User: The target is the (S)-ureidoglycine aminohydrolase cupin domain-containing protein from Mycobacteriaceae.

Target sequence: MTNRPIEVCQGQGPELLDATIDPDWILEGTPKSRSSWWCGSADRMANHYVWDCTAGRFRWYFDRDETVYVIEGEVEVSGEGVPPTWLRAGDAALFRAGTWSTWHVPQYVRKHAIIRRGLPAPLRLLVECARRAKQLIGSRG

Starting minibinder: QESAAEKLLRSLPLDEQEVERDYEDAKNGKYQNQGFNAPRPPSPEFIALSEELAAELDAMSDEERIAVLAEVREALAQ

This is the structural model for those sequences.
Amino acid sequence: MTNRPIEVCQGQGPELLDATIDPDWILEGTPKSRSSWWCGSADRMANHYVWDCTAGRFRWYFDRDETVYVIEGEVEVSGEGVPPTWLRAGDAALFRAGTWSTWHVPQYVRKHAIIRRGLPAPLRLLVECARRAKQLIGSRG
Amino acid sequence: QESAAEKLLRSLPLDEQEVERDYEDAKNGKYQNQGFNAPRPPSPEFIALSEELAAELDAMSDEERIAVLAEVREALAQ
Repeated sequence: MTNRPIEVCQGQGPELLDATIDPDWILEGTPKSRSSWWCGSADRMANHYVWDCTAGRFRWYFDRDETVYVIEGEVEVSGEGVPPTWLRAGDAALFRAGTWSTWHVPQYVRKHAIIRRGLPAPLRLLVECARRAKQLIGSRG
Repeated sequence: QESAAEKLLRSLPLDEQEVERDYEDAKNGKYQNQGFNAPRPPSPEFIALSEELAAELDAMSDEERIAVLAEVREALAQ
């Protein structure tokens, strides 16, 4: 049901499928991850996943903004200008598009993730211009 | 020669195709950027048009950009 007004991910979540971490990104161990998409926004710009991962250390490049809410277990994350920080059940983080982070999973972690596609640059420029036009009209009137 | 407004109008169905492609890849578990499970790349046509439009719009004054927006809005109202 893709038009339901409420989409629910129950506590155990959807069946997770094997996902491959890029071998070039693995720093330590043999982390194995799984993921499953479970819904998307009406405009298809935001996609919601559950993801889990076993023990290891790896880098991750984010080509889009990713919001993470940890459901179970823990992970230590770091990035440029961001000292190592633990995320545990109930914690959240935003990983900004265009950046690398380092992830250290000591045993296991399970998270919700929301990955949001941005507007193409031409449309983003127009949206910014429309906002400036409204400000100009408002300051005249 | 094709105006910035005409290029923007031509880009709209291409962007919809890209959104749909990306959404279907996401549903099929292709949200990782690397290897066997990597999502499909955007079409070369969309990339080229987007880069050209971005450069043209970036070179414009705010007044010129507002005029382009008005032209696109009028075309869409028809």

Reply: All structures and outcomes here are computational predictions about the binding interface, not measurements.

User: Phenylalanine in place of the binder's Tyr23: good idea or bad idea for binding?

Reply: Neither, really. Predicted binding holds steady, so the starting design remains the baseline. Both rings rest against the target's Trp37, Gly40, Arg44 and Asn47, suggesting that the hydroxyl adds little.

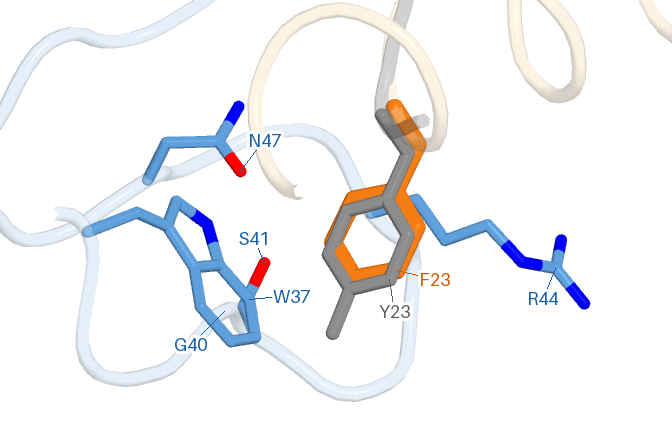
Phenylalanine (orange) in place of Tyr23 (gray), with target Trp37, Gly40, Arg44 and Asn47 (blue). Here and below, any dashes link polar atoms that lie close in one sampled model; the text follows the consensus of the predictions, so the two can differ.

User: Do valine in place of Ala26 and glutamate in place of Asp62 reduce the binder's affinity?

Reply: Yes, predicted affinity falls sharply. In the baseline, Ala26 sits against target Asn47 and Asp62 forms a salt bridge with target Arg132. The variant has no reliable placement. Branched valine may crowd its site, or the longer acid may pair poorly.

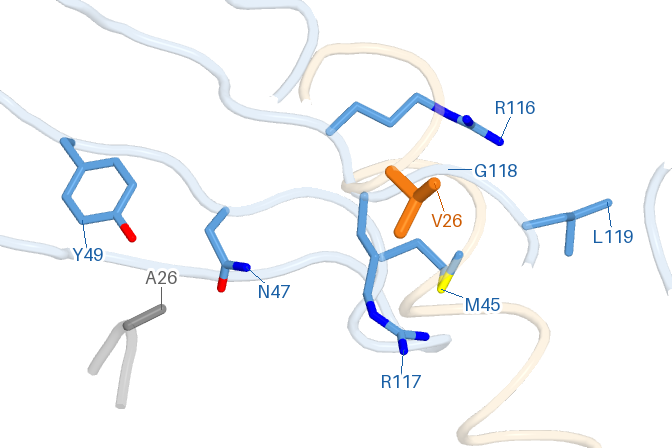
Valine in place of Ala26, overlaid on the baseline pose near target Met45, Asn47 and Tyr49.

User: Is leucine in place of the binder's Asp22, with methionine in place of Ser50, a downgrade?

Reply: Yes, a large predicted downgrade. Asp22 pairs with target Arg64 and touches Arg117, while Ser50 meets target Pro122. The variant cannot be placed with confidence. Leucine cannot form that salt bridge, a plausible cause, though methionine may contribute.

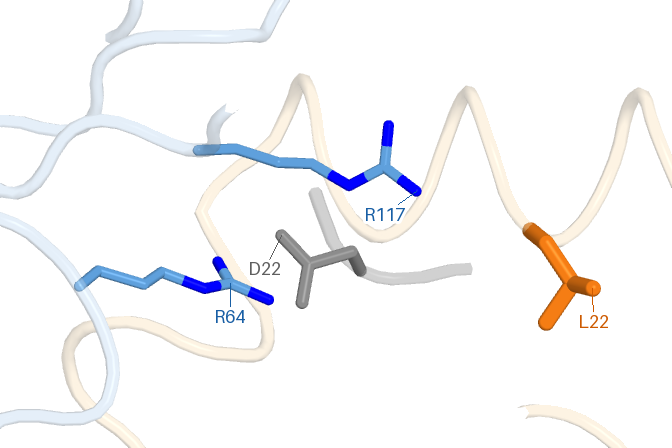
Leucine in place of binder Asp22, overlaid on the baseline pose beside target Arg64 and Arg117.

User: Would tryptophan in place of Lys27, with histidine in place of Gln34, outcompete the baseline?

Reply: No, it is predicted to lose heavily. Lys27 lies against target Trp37, and Gln34, in a binder loop, meets the target's Asp22 and Trp25. No dependable pose emerges to show which new ring fits poorly.

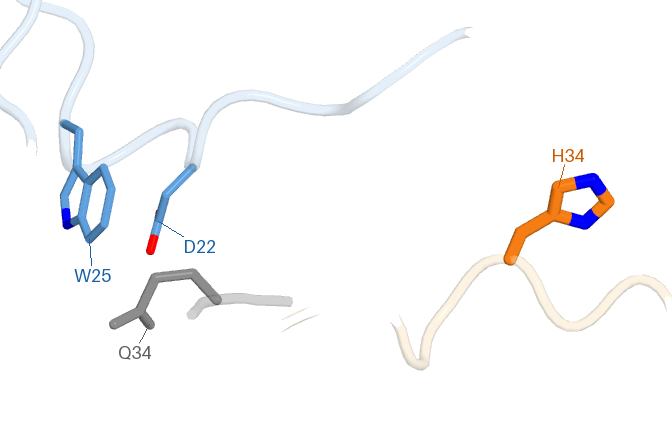
Histidine in place of Gln34, overlaid on the baseline pose beside target Asp22 and Trp25.

User: Is arginine in place of Glu18, with tryptophan in place of Asp22, bad news for the binder?

Reply: Yes, very bad news for predicted binding. Glu18 only grazes target Arg117, but Asp22 pairs with target Arg64. The new pose is uncertain. Removing two acids and adding positive charge beside these arginines probably spoils the charge match.

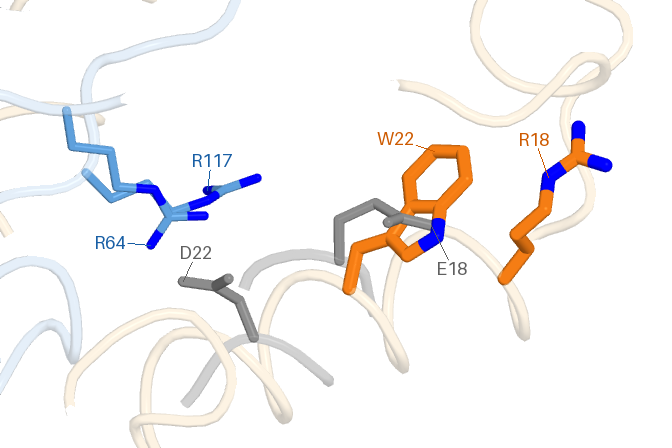
Arginine and tryptophan in place of binder Glu18 and Asp22, overlaid on the baseline pose beside target Arg64 and Arg117.

User: Tyrosine in place of Phe46 and leucine in place of Ile66: good idea or bad?

Reply: Good idea: predicted affinity rises, and this becomes the baseline. Leu66 keeps isoleucine's contacts with target Cys129 and Ala133, while Tyr46 loosens against target Pro120. The binder shifts: its Gln32 gains hydrogen bonds to the backbone of target Thr20 and Ser35, and its Ala54 reaches target Pro122. Binder Tyr31 leaves target Tyr49 and Ile115, and Leu69 leaves target Ala130. The gain may come from this resettling, with neither change isolated.

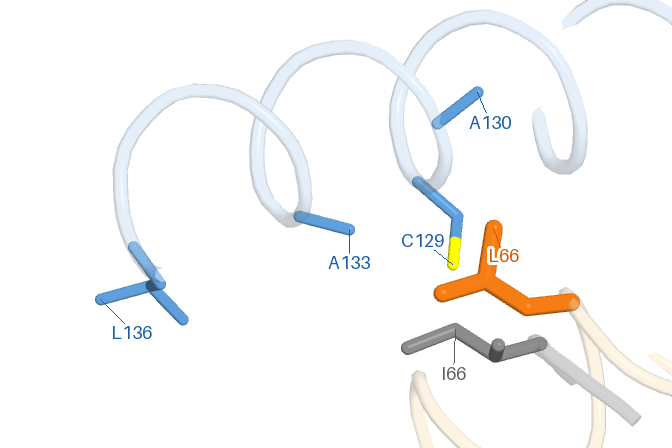
Leucine in place of Ile66, with target Cys129, Ala130, Ala133 and Leu136.

User: Do glutamate in place of Tyr23 and tyrosine in place of Gln32 reduce the binder's affinity?

Reply: Yes, modelled affinity drops steeply. Tyr23 covers target Trp37, Gly40 and Arg44, and Gln32 hydrogen-bonds to target Thr20 and Ser35. The variant finds no convincing pose. Since phenylalanine is tolerated at 23, losing the ring is a reasonable suspect, though the loop change may also hurt.

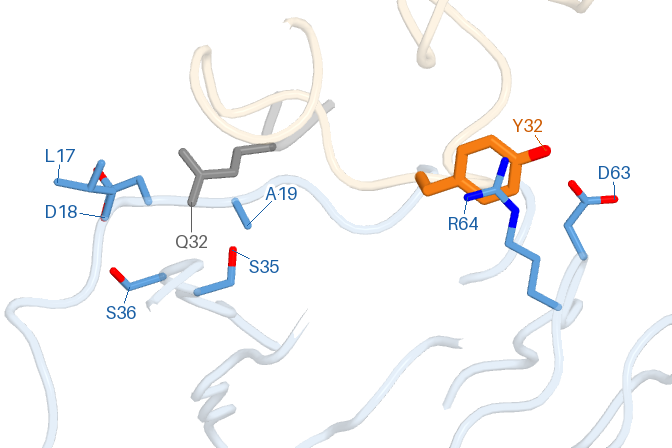
Tyrosine in place of Gln32, overlaid on the baseline pose near target Ala19 and Ser35.

User: Should threonine in place of the binder's Asp22, with valine in place of Leu69, count as a downgrade?

Reply: Yes, a severe one in the predictions. Thr22 only brushes target Arg64 and Arg117, without the salt bridge. Val69 keeps target Leu126 and adds Cys129. The binder shifts, bringing its Leu57 onto target Leu125 but losing Gln32's bonds to the target backbone and Ala54's contact with Pro122. The extra packing apparently cannot offset these losses.

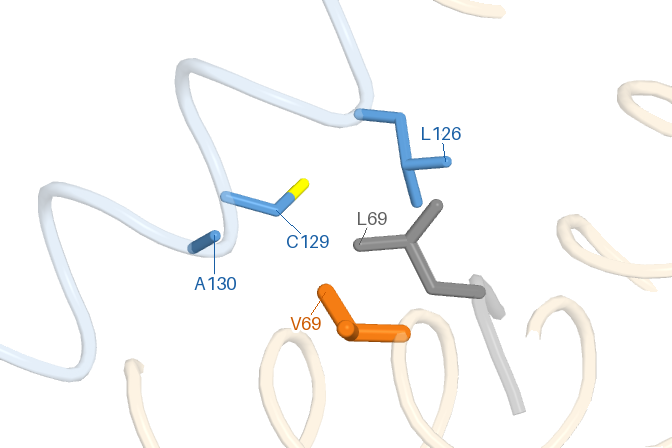
Valine in place of Leu69, with target Leu126, Cys129 and Ala130.

User: Would a binder with glutamine in place of Asp22 and glutamate in place of Arg65 outcompete the baseline?

Reply: No, it is expected to lose badly. Arg65 leans on target Leu126 and Cys129, close to the like-charged Arg132. Glutamate could ease that repulsion but may sacrifice packing, and neutral glutamine gives up the charge pairing with target Arg64. Without a trustworthy pose, both explanations are tentative.

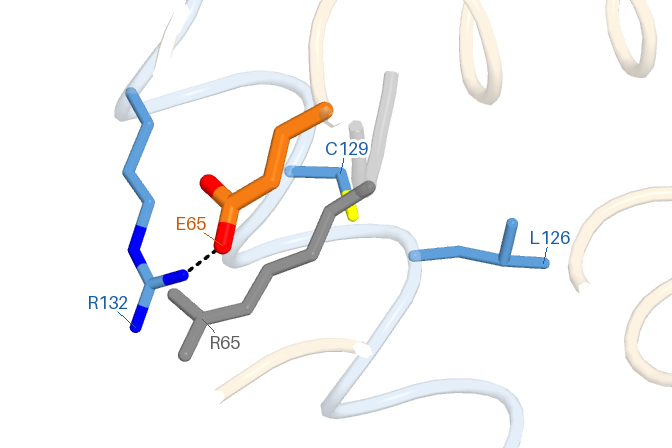
Glutamate in place of Arg65, with target Leu126, Cys129 and Arg132.

User: Is aspartate in place of Ser50, with valine in place of Asp58, bad news for binding?

Reply: No, it is predicted good news, and both changes join the baseline. On the binder's second helix, Asp50 settles against target Pro122, which serine only skims. Val58, like the aspartate before it, hardly reaches target Leu125. A nonpolar neighbor may suit that leucine, but the contacts explain little of the gain.

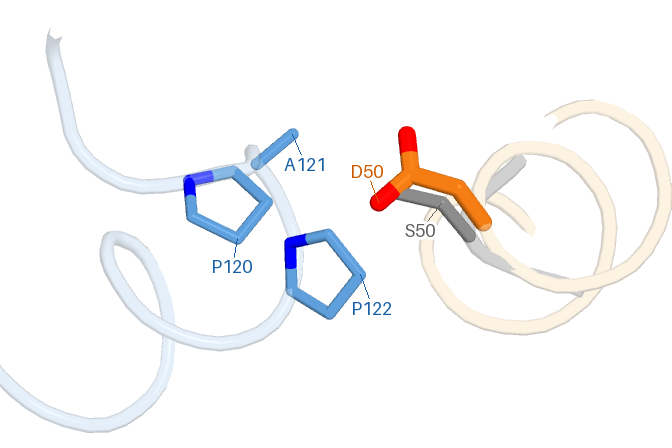
Aspartate in place of Ser50, with target Pro120, Ala121 and Pro122.

User: Asparagine in place of Asp50 and histidine in place of Leu69: good idea or bad?

Reply: Neither. Computed binding is about level, so the baseline stays. Asn50 still meets target Pro122, hinting that charge is dispensable there. His69 rests on target Ala130, which leucine only grazes. Binder Leu8 and Val68 gain target Leu126 and Asp15 gains target Pro120, while Pro39 loses target Asp63.

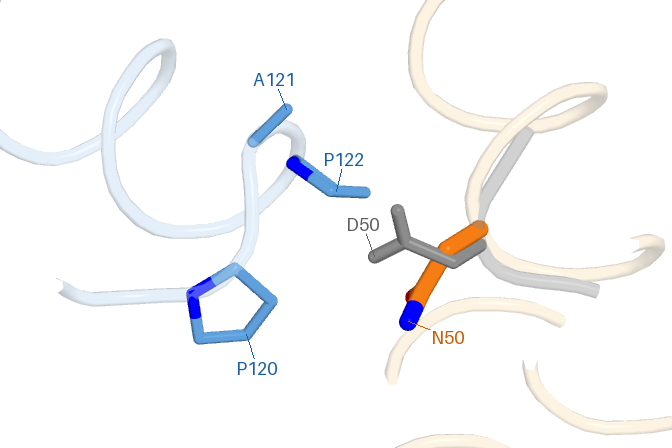
Asparagine in place of Asp50, with target Pro120, Ala121 and Pro122.

User: Do arginine in place of Asp22 and aspartate in place of Tyr23 reduce the binder's affinity?

Reply: Yes, the predicted reduction is large. No credible pose remains. Arginine would face target Arg64 with a like charge, and aspartate lacks the ring that covers target Trp37, Gly40, Arg44 and Asn47. Either could be responsible.

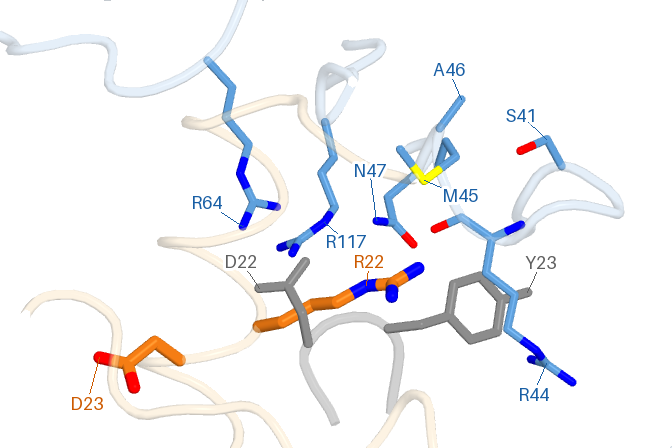
Arginine and aspartate in place of binder Asp22 and Tyr23, overlaid on the baseline pose near target Arg44, Asn47, Arg64 and Arg117.

User: Is isoleucine in place of Pro39, with proline in place of Asp50, a downgrade?

Reply: Yes, a steep computed downgrade. Binder Pro39 touches target Asp63 from a loop, and Asp50 touches target Pro122. The variant's placement is unresolved. Removing one proline may loosen the loop, while adding another may distort the second helix.

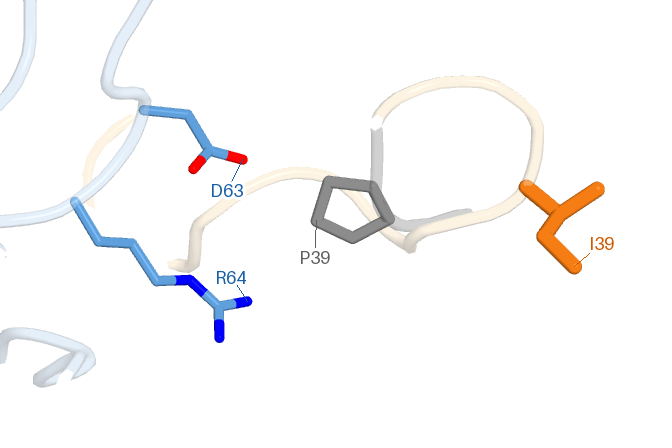
Isoleucine in place of Pro39, overlaid on the baseline pose beside target Asp63 and Arg64.

User: Would tryptophan in place of both Lys27 and Leu57 outcompete the baseline?

Reply: No, it is predicted to fall far behind. Binder Lys27 meets target Trp37, and Leu57 fits against target Pro122 and Leu126. The bulky rings may not fit, though no firm pose confirms this. Both variants carrying Trp27 fare poorly, but neither isolates it.

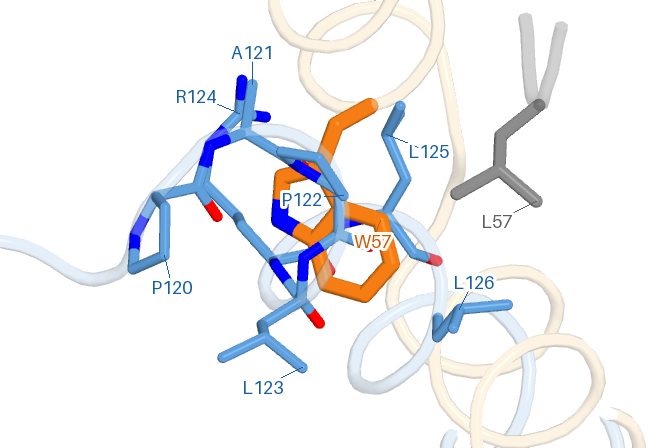
Tryptophan in place of Leu57, overlaid on the baseline pose near target Pro122, Leu125 and Leu126.

User: Is phenylalanine in place of Ser11 bad news for binding?

Reply: No, it is very good news: predicted binding improves greatly, making this the baseline. Serine has no lasting target contact, whereas phenylalanine reaches from the first helix onto target Pro120 and Leu123, probably burying nonpolar surface. Binder Leu8, Leu12 and Asp15 also gain target Leu126, Leu123 and Pro120, respectively, although Pro39 leaves target Asp63.

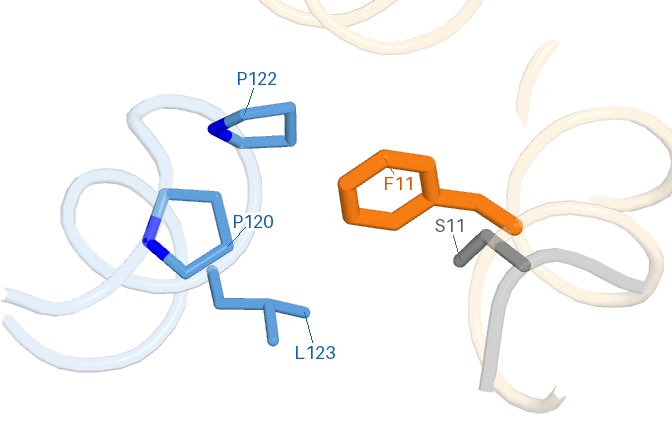
Phenylalanine in place of Ser11, with target Pro120, Pro122 and Leu123.

User: Tryptophan in place of Arg65: good idea or bad?

Reply: Bad idea; predicted binding drops sharply. Tryptophan keeps target Cys129, adds Leu125 and Leu126, and removes the like charge near Arg132. However, binder Ala54 loses target Pro122, Asp62 loses target Cys129, and Leu57 trades target Leu126 for Leu125. Binder Gln34 gains target Trp25, but the large ring seems to displace more useful packing than it supplies.

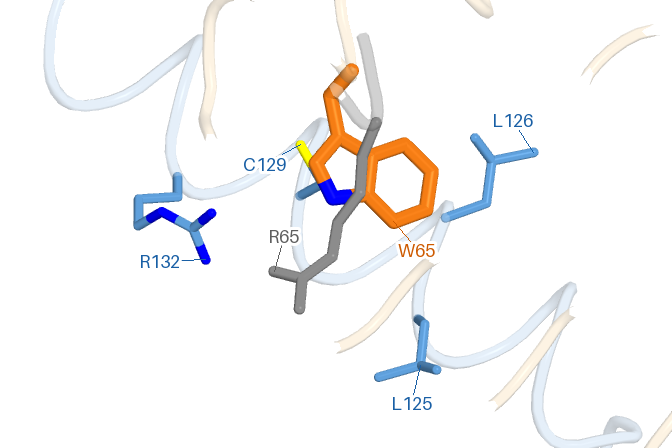
Tryptophan in place of Arg65, with target Leu125, Leu126, Cys129 and Arg132.

User: Which design ranks best overall?

Reply: The one carrying Phe11, Tyr46, Asp50, Val58 and Leu66. It ranks far above the start, with a confidently predicted interface.

Final sequence: QESAAEKLLRFLPLDEQEVERDYEDAKNGKYQNQGFNAPRPPSPEYIALDEELAAELVAMSDEERLAVLAEVREALAQ

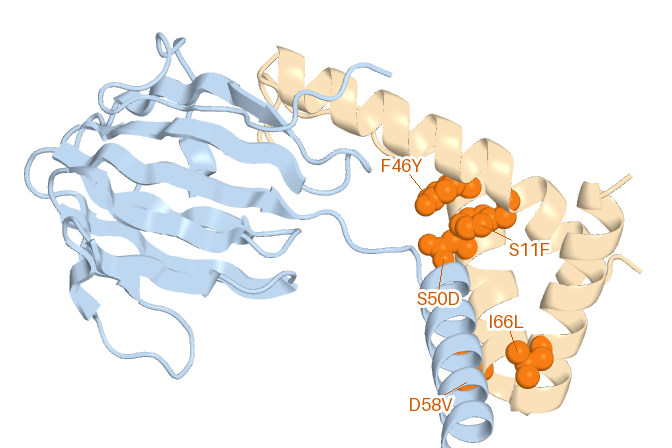
The final complex, with the target pale blue, the binder pale orange and the changed side chains as orange spheres.

User: What does this target want from a binder?

Reply: The predictions favor nonpolar packing along the target's Pro120 to Ala133 stretch. Binder Phe11 has the clearest support, and Leu8, Leu12, Leu53, Ala54, Leu57, Val58, Leu66 and Leu69 line the same surface. On the neighboring patch around target Trp37, an aromatic ring at binder position 23 is favored, either tyrosine or phenylalanine.

They also favor acids facing the target's arginines: binder Asp22 with Arg64, Asp15 with Arg117, Glu20 with Arg44 and Asp62 with Arg132. In the final model, Tyr46 also hydrogen-bonds to target Arg117.

The predictions argue directly against tryptophan at binder position 65. On the weaker evidence of paired changes, they also disfavor replacing Asp22, putting an acid at 23, adding bulk at 26, 27 or 57, and placing proline at 50.